Mutating a nanobody against a Nudix hydrolase domain-containing protein

The target was a Nudix hydrolase domain-containing protein: MRDEIRALVEALTPGDELEARHRATALAWLAGTADIFRRVKPRTPSPHLVAYFLLRDETDGAVLLVDHRKAGMWLPSGGHVEPGEHPAQTVRREMVEELGVPAVFAPALGERPAFLTVTGTVGPPAERHTDVSLWYVLTGCRDQKLIPDPAEFRAVRWWTPAEVAEGRPGTVEPHLSRMLAKLSRG

The starting nanobody, numbered sequentially along its chain, was: QVQLVESGGALVQPGGSLRLSCAASGFTFSDYAMRWYRQAPGKEREWVATIRGTGGITAYEDSVKGRFTISRDDARNTVYLQMNSLKPEDTAVYYCAKVGYDPRGPSSVDSWGQGTQVTVSS

Predicted structure:
Amino acid sequence: MRDEIRALVEALTPGDELEARHRATALAWLAGTADIFRRVKPRTPSPHLVAYFLLRDETDGAVLLVDHRKAGMWLPSGGHVEPGEHPAQTVRREMVEELGVPAVFAPALGERPAFLTVTGTVGPPAERHTDVSLWYVLTGCRDQKLIPDPAEFRAVRWWTPAEVAEGRPGTVEPHLSRMLAKLSRG
Amino acid sequence: QVQLVESGGALVQPGGSLRLSCAASGFTFSDYAMRWYRQAPGKEREWVATIRGTGGITAYEDSVKGRFTISRDDARNTVYLQMNSLKPEDTAVYYCAKVGYDPRGPSSVDSWGQGTQVTVSS
Repeated sequence: MRDEIRALVEALTPGDELEARHRATALAWLAGTADIFRRVKPRTPSPHLVAYFLLRDETDGAVLLVDHRKAGMWLPSGGHVEPGEHPAQTVRREMVEELGVPAVFAPALGERPAFLTVTGTVGPPAERHTDVSLWYVLTGCRDQKLIPDPAEFRAVRWWTPAEVAEGRPGTVEPHLSRMLAKLSRG
Repeated sequence: QVQLVESGGALVQPGGSLRLSCAASGFTFSDYAMRWYRQAPGKEREWVATIRGTGGITAYEDSVKGRFTISRDDARNTVYLQMNSLKPEDTAVYYCAKVGYDPRGPSSVDSWGQGTQVTVSS
């Protein structure tokens, strides 16, 4: 599995300098680590893999974001990559679990990630760790019927790239505007 | 304290059927998604099926779709896996898993059962 993840990261073309640094960091980690999966809650080992996904309406580039009960911001949908799982399998599982419909990967990318981040989590020092997050794009339509999980989310909402760009810091996931800019150039 | 106890694993012939159960305790069962995973000898653990706590929503790994059915009985705090048309490649230890919600980000499995062995051979 680690070799497959290395290949996915190697195939990414960075959209900006920060993604190039994150890609280099992730590749160095993958070369040196024995384990890429979280085994012991909350953080062990660190770093470990996360998969994010965005349901995207191609007509205007709007993406579906979720409002977790205590996050205080709008986030992409996603989950931890469980032991032995490919990140695309994580996306398929989580799309049904979180939004109630099957995942349809965007044809241009297929089961390849569009974007990568390497981020430190916040919270008490004993819980802090690093997420290596692969970001996937799914085909969506603003009018499609979704069945969001009320146990997980307060709300779901479509956000246009303009709305993301106009939002105050802390309103949406901090790297989202970088991903949307990358997708608009492709 | 979360506890997940699988049962129902057995030796069955190809084409046979089997029903696994997972008795859950230590949490509000109806609030959480539950998953089945399996691990064949010498392989990584793989996701099999998911059932949400709300809305009856289910999802399946492609190789089991149409043959396996996940269900839950919230009154009995139990999740089930009905396995039909069993094949030798379904031979594995089957694990029940509880999804944990992270209030600040993505969810993950937060609890695993000890597993139950399913063997499909003639």

All structures and changes in binding were computed, and none was checked by experiment.

The first trial placed R35Y in the binder and gave what was predicted to be a far poorer binder than the starting design. In CDR1, Arg35 had formed salt bridges with the target's Glu82, Glu94 and Glu97 while resting against its like-charged Arg93. Tyrosine cannot supply that positive charge, which may explain the loss, although the variant could not be placed reliably on the target. The starting sequence remained the working design.

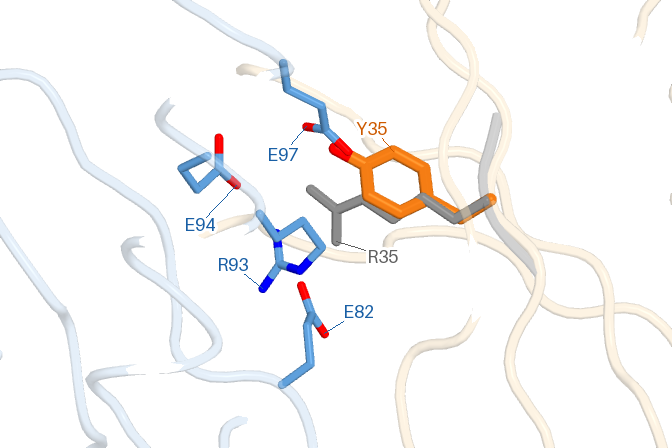
R35Y laid onto the earlier pose near target Glu82, Arg93, Glu94 and Glu97, with the old side chain gray, the new one orange and target residues blue. Here and below, any dashes link polar atoms that lie close in one sampled model; only those that persist from model to model count as bonds in the text.

Next, P103Y and P106S together were compared with the working design, and predicted binding was stronger. In CDR3, Pro103 had contacted the target's Lys70 and Ala71, whereas Tyr103 lay against its Val122. Ser106 only grazed the patch around target Val50 and Gly79 where proline had nestled. The binder's Arg104 also traded a salt bridge with target Glu127 for a hydrogen bond and packing with target Tyr52. Neither mutation could be credited alone, and both entered the working design.

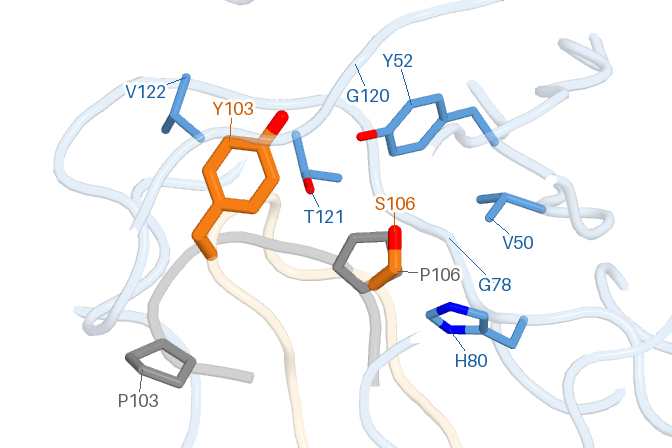
P103Y and P106S with target Val50, Tyr52, His80, Thr121 and Val122.

The third trial returned to R35Y, which again badly hurt predicted binding. No dependable pose emerged, suggesting that the altered CDR3 could not make up for the arginine's salt bridges. The mutation was dropped.

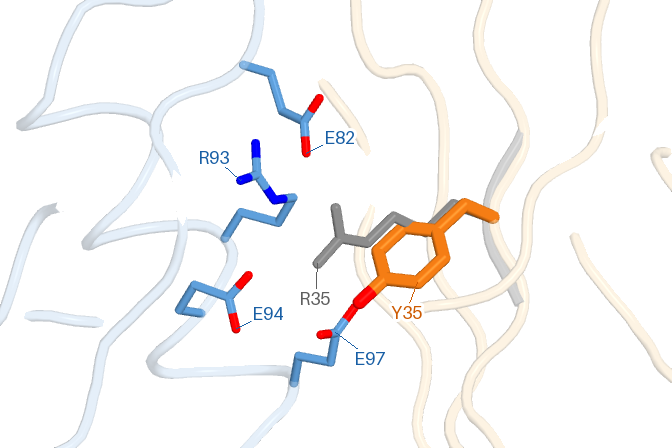
R35Y overlaid on the working design's pose, beside target Glu82, Arg93, Glu94 and Glu97.

After S107D, modelled binding moved sharply downward. The binder's Ser107, in CDR3, had hydrogen-bonded to target Glu94 and, through its backbone, to target Gly78 and His80. Aspartate put a negative charge close to the target's Glu94, Glu97, Glu98 and Glu152, making repulsion the likely cause. Serine stayed.

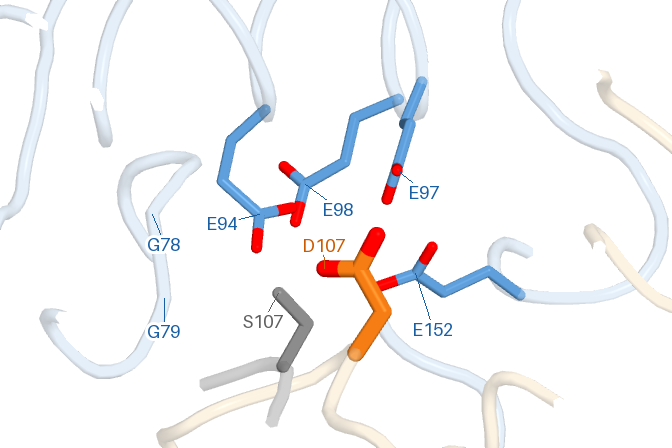
S107D among target Glu94, Glu97, Glu98 and Glu152.

V109Y amounted to a large downgrade in predicted binding. The backbone of Val109, in CDR3, had hydrogen-bonded to target Arg38. With tyrosine, the backbone bonded to target Lys41 instead, and the residue leaned on target Glu82. The bulkier ring may have shifted the loop, but these contacts did not clearly explain so large a loss. Valine was kept.

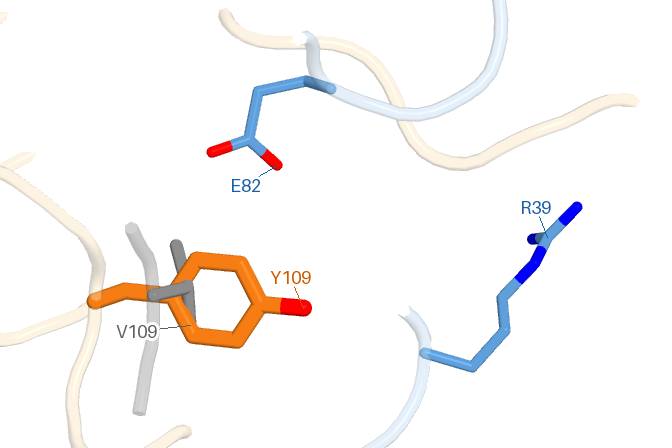
V109Y beside target Arg39 and Glu82.

The pairing of A33P and I57L seemed, in the model, to hurt binding greatly. Position 33 in CDR1 touched target Glu97 before and after, while position 57 in CDR2 moved from target Val96 to Gly100. Farther off, CDR3 lost contacts with target His80 and rearranged those with target Arg38. Proline may have strained the backbone, but the two effects were not separated, and neither mutation was kept.

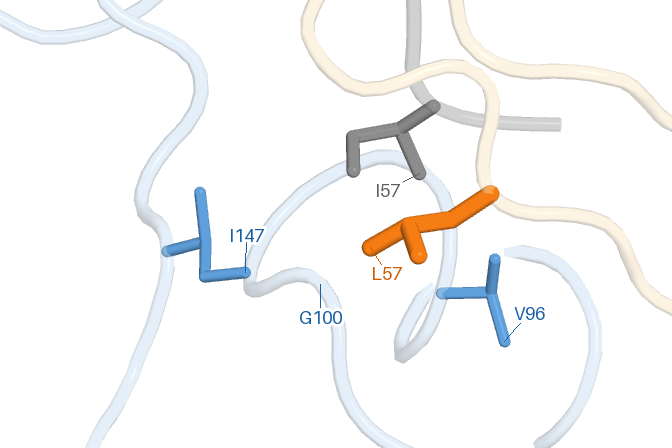
I57L with target Val96, Gly100 and Ile147.

With V99Y, the nanobody was predicted to be a poorer binder than the working design. Val99 in CDR3 had only brushed target Glu97, and tyrosine made hydrogen bonds to both that residue and target Glu94. However, the binder's Tyr101 left target His68, and its Ser107 lost a backbone bond to target His80. The new bonds apparently did not repay the disturbance around them, so valine remained.

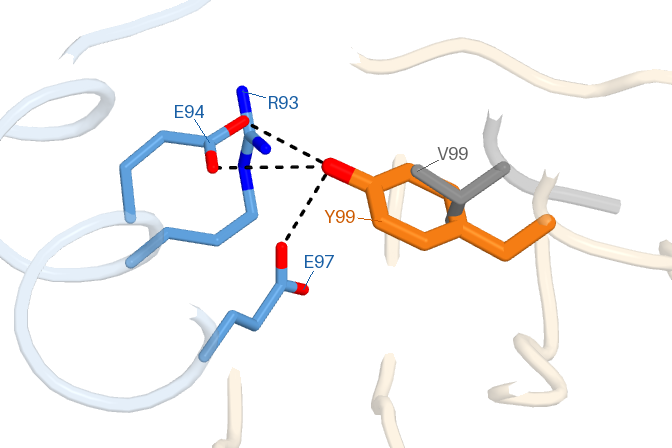
V99Y near target Arg93, Glu94 and Glu97.

Set against the working design, D31W was computed to bind far more weakly. Aspartate and tryptophan at this CDR1 position both scarcely reached target Ala151, and the binder's Val109 lost its backbone bond to target Arg38. The contacts offered little explanation for the size of the drop. The mutation was discarded.

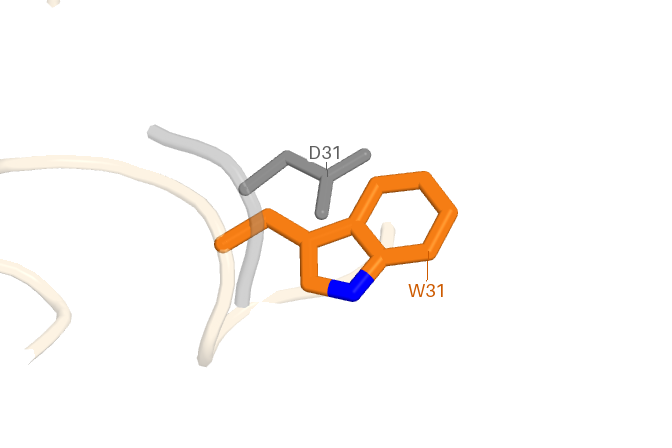
D31W, with no target residue close enough to be drawn.

The next trial combined V99G and Y101F in CDR3, which hurt predicted binding. Gly99 had no steady contact with the target. Phe101 lay against target Ala151 and Glu152 but, lacking a hydroxyl, lost tyrosine's hydrogen bond to that glutamate, and it no longer met target His68. The binder's Arg35 also lost its salt bridge to target Glu94. These losses may have outweighed new polar contacts elsewhere in CDR3. Either mutation could have been responsible, and both were dropped.

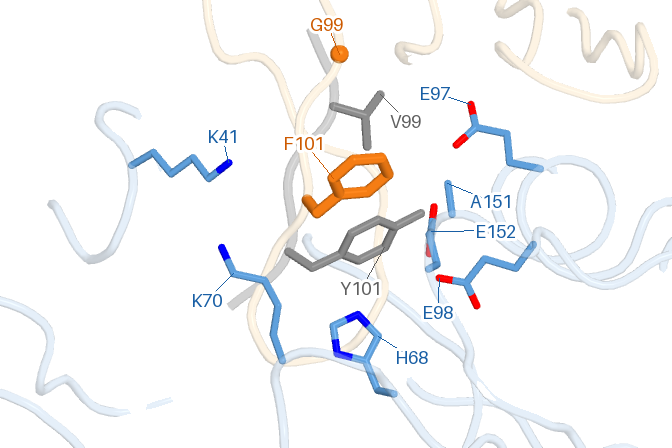
V99G and Y101F with target Lys41, His68, Glu97, Ala151 and Glu152.

After S106V with S107G, modelled binding moved neither clearly up nor down. In CDR3, Val106 settled against the target's Val50, Tyr52, Gly79 and His80. Gly107 kept backbone bonds to target Gly78 and His80 but gave up serine's bond to target Glu94. Better packing may have offset the lost bond, and the working design was left unchanged.

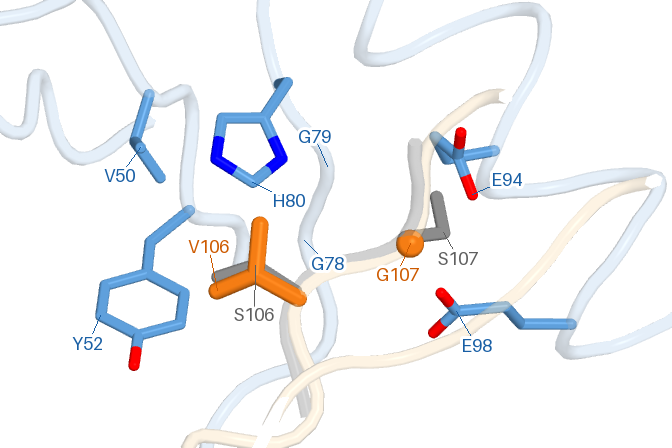
S106V and S107G with target Val50, Tyr52, Gly78, Gly79, His80 and Glu94.

R35F represented a severe downgrade in expected binding. Phenylalanine offered neither charge nor side-chain hydrogen bonds to the target glutamates that arginine had engaged. As with tyrosine, the variant's position on the target was uncertain, and arginine was retained.

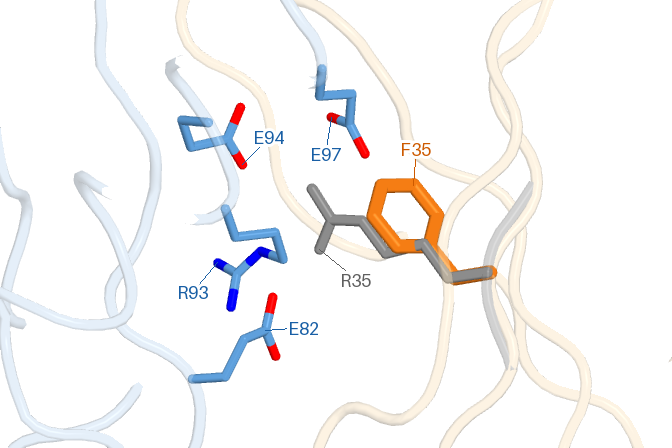
R35F laid onto the earlier pose near target Glu82, Arg93, Glu94 and Glu97.

R35K seemed to matter little for predicted binding. The binder's Lys35 kept the salt bridge to target Glu97, though not those to Glu82 and Glu94. Read alongside the aromatic replacements, this suggested that a flexible, positive side chain mattered more than arginine's full network. With no clear gain, Arg35 stayed in the working design.

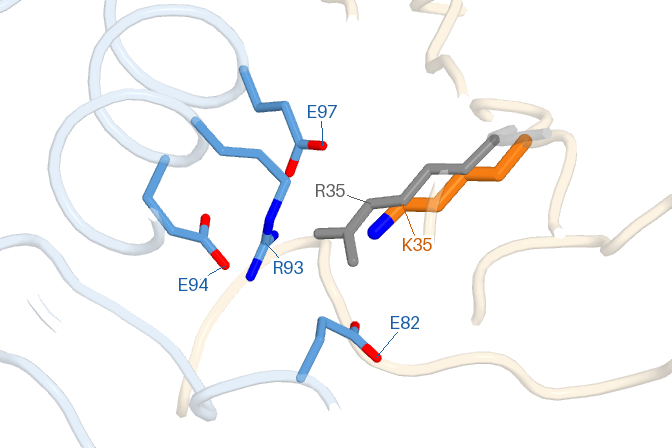
R35K beside target Glu82, Arg93, Glu94 and Glu97.

Introducing D102K and Y103N into CDR3 gave what was predicted to be a poorer binder. Asp102 had sat near the like-charged target Asp131, whereas Lys102 formed salt bridges with target Glu94 and Glu98. Asn103, however, gave up tyrosine's contact with target Val122 and only skimmed target Lys70, and the binder's Arg104 and Ser107 lost contacts too. Better charge pairing was apparently not enough, though neither mutation was tested alone. Both were set aside.

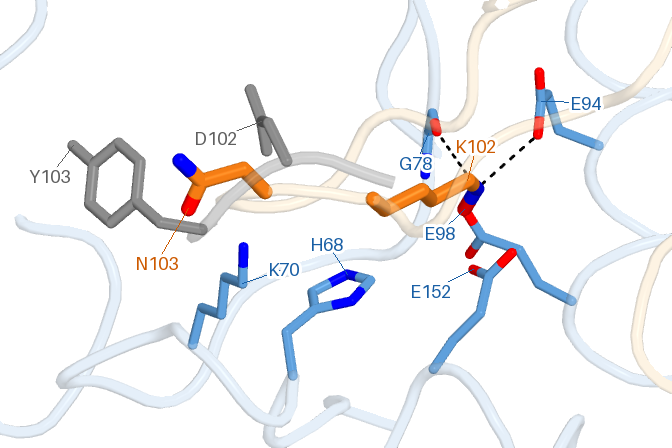
D102K and Y103N, with the old binder laid onto the new pose, near target His68, Lys70, Glu94, Glu98 and Glu152.

Compared with the working design, S106M was predicted to bind more strongly. Where serine in CDR3 had made only glancing contact, methionine fitted against the target's Val50, Tyr52, Gly78, Gly79 and His80. Its long, flexible, nonpolar side chain probably filled this patch better. The binder's Tyr103 also gained a hydrogen bond to the backbone of target Val122, while its Arg104 left target Tyr52 and its Asp110 exchanged a salt bridge with target Lys41 for a backbone bond. The mutation was carried forward.

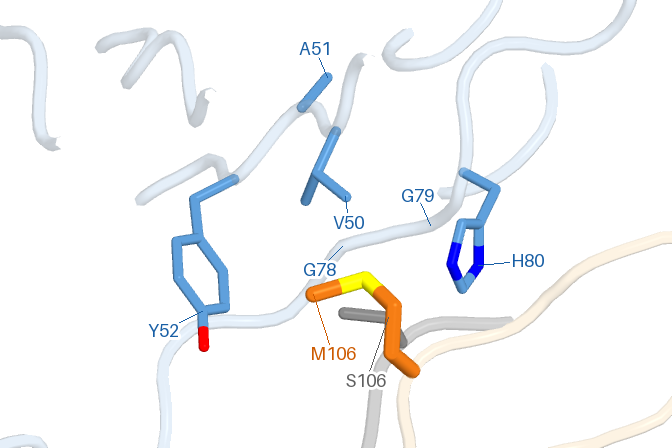
S106M with target Val50, Tyr52, Gly78, Gly79 and His80.

After R52W, computed binding fell steeply. In CDR2, Arg52 had lain against the target's Glu97 and Asp149 and hydrogen-bonded to the backbone of its Ile147. A bulky, neutral tryptophan presumably suited these acidic surroundings less well, although there was no trustworthy pose to inspect. Arginine was kept.

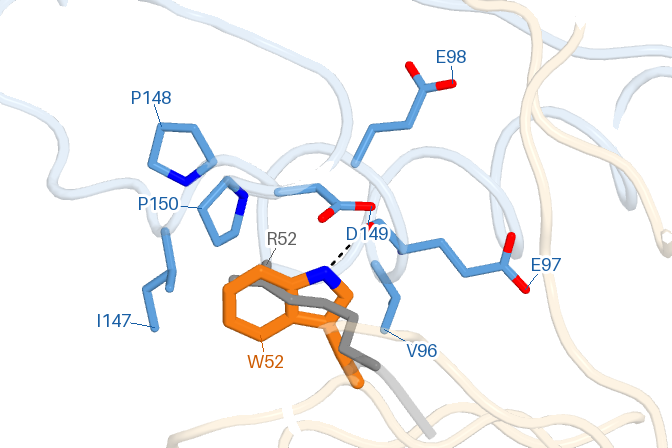
R52W laid onto the earlier pose near target Glu97, Ile147 and Asp149.

The best design overall differed from the start by P103Y and P106M, had a confidently modelled interface and was predicted to bind far better. Its sequence was: QVQLVESGGALVQPGGSLRLSCAASGFTFSDYAMRWYRQAPGKEREWVATIRGTGGITAYEDSVKGRFTISRDDARNTVYLQMNSLKPEDTAVYYCAKVGYDYRGMSSVDSWGQGTQVTVSS

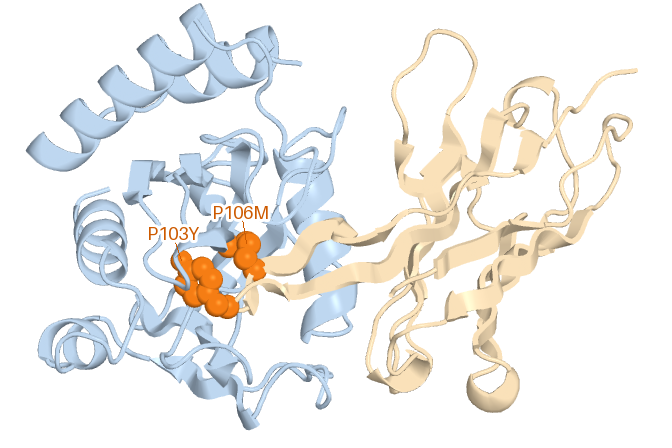
The final complex, with the target pale blue, the binder pale orange and the side chains changed by P103Y and P106M as orange spheres.

Taken together, the predictions favored a binder that met the target's acidic surface with positive charge: arginine or lysine at position 35, facing target Glu97, and arginine at 52, beside target Glu97 and Asp149. In CDR3, they favored methionine at 106 against the target's Val50 and Tyr52 patch, and a small, neutral residue at 107 whose backbone could pair with target Gly78 and His80. Tyrosines at binder positions 101 and 103, facing target Glu152 and Val122 respectively, also belonged to the favored interface, though each was changed only alongside another mutation.

The predictions argued against aromatic rings at binder positions 35 and 52, a negative charge at 107, and the bulky aromatics tried at 31, 99 and 109. They also disfavored A33P with I57L. A new hydrogen bond or salt bridge was no guarantee of better predicted binding when established CDR3 contacts were lost with it.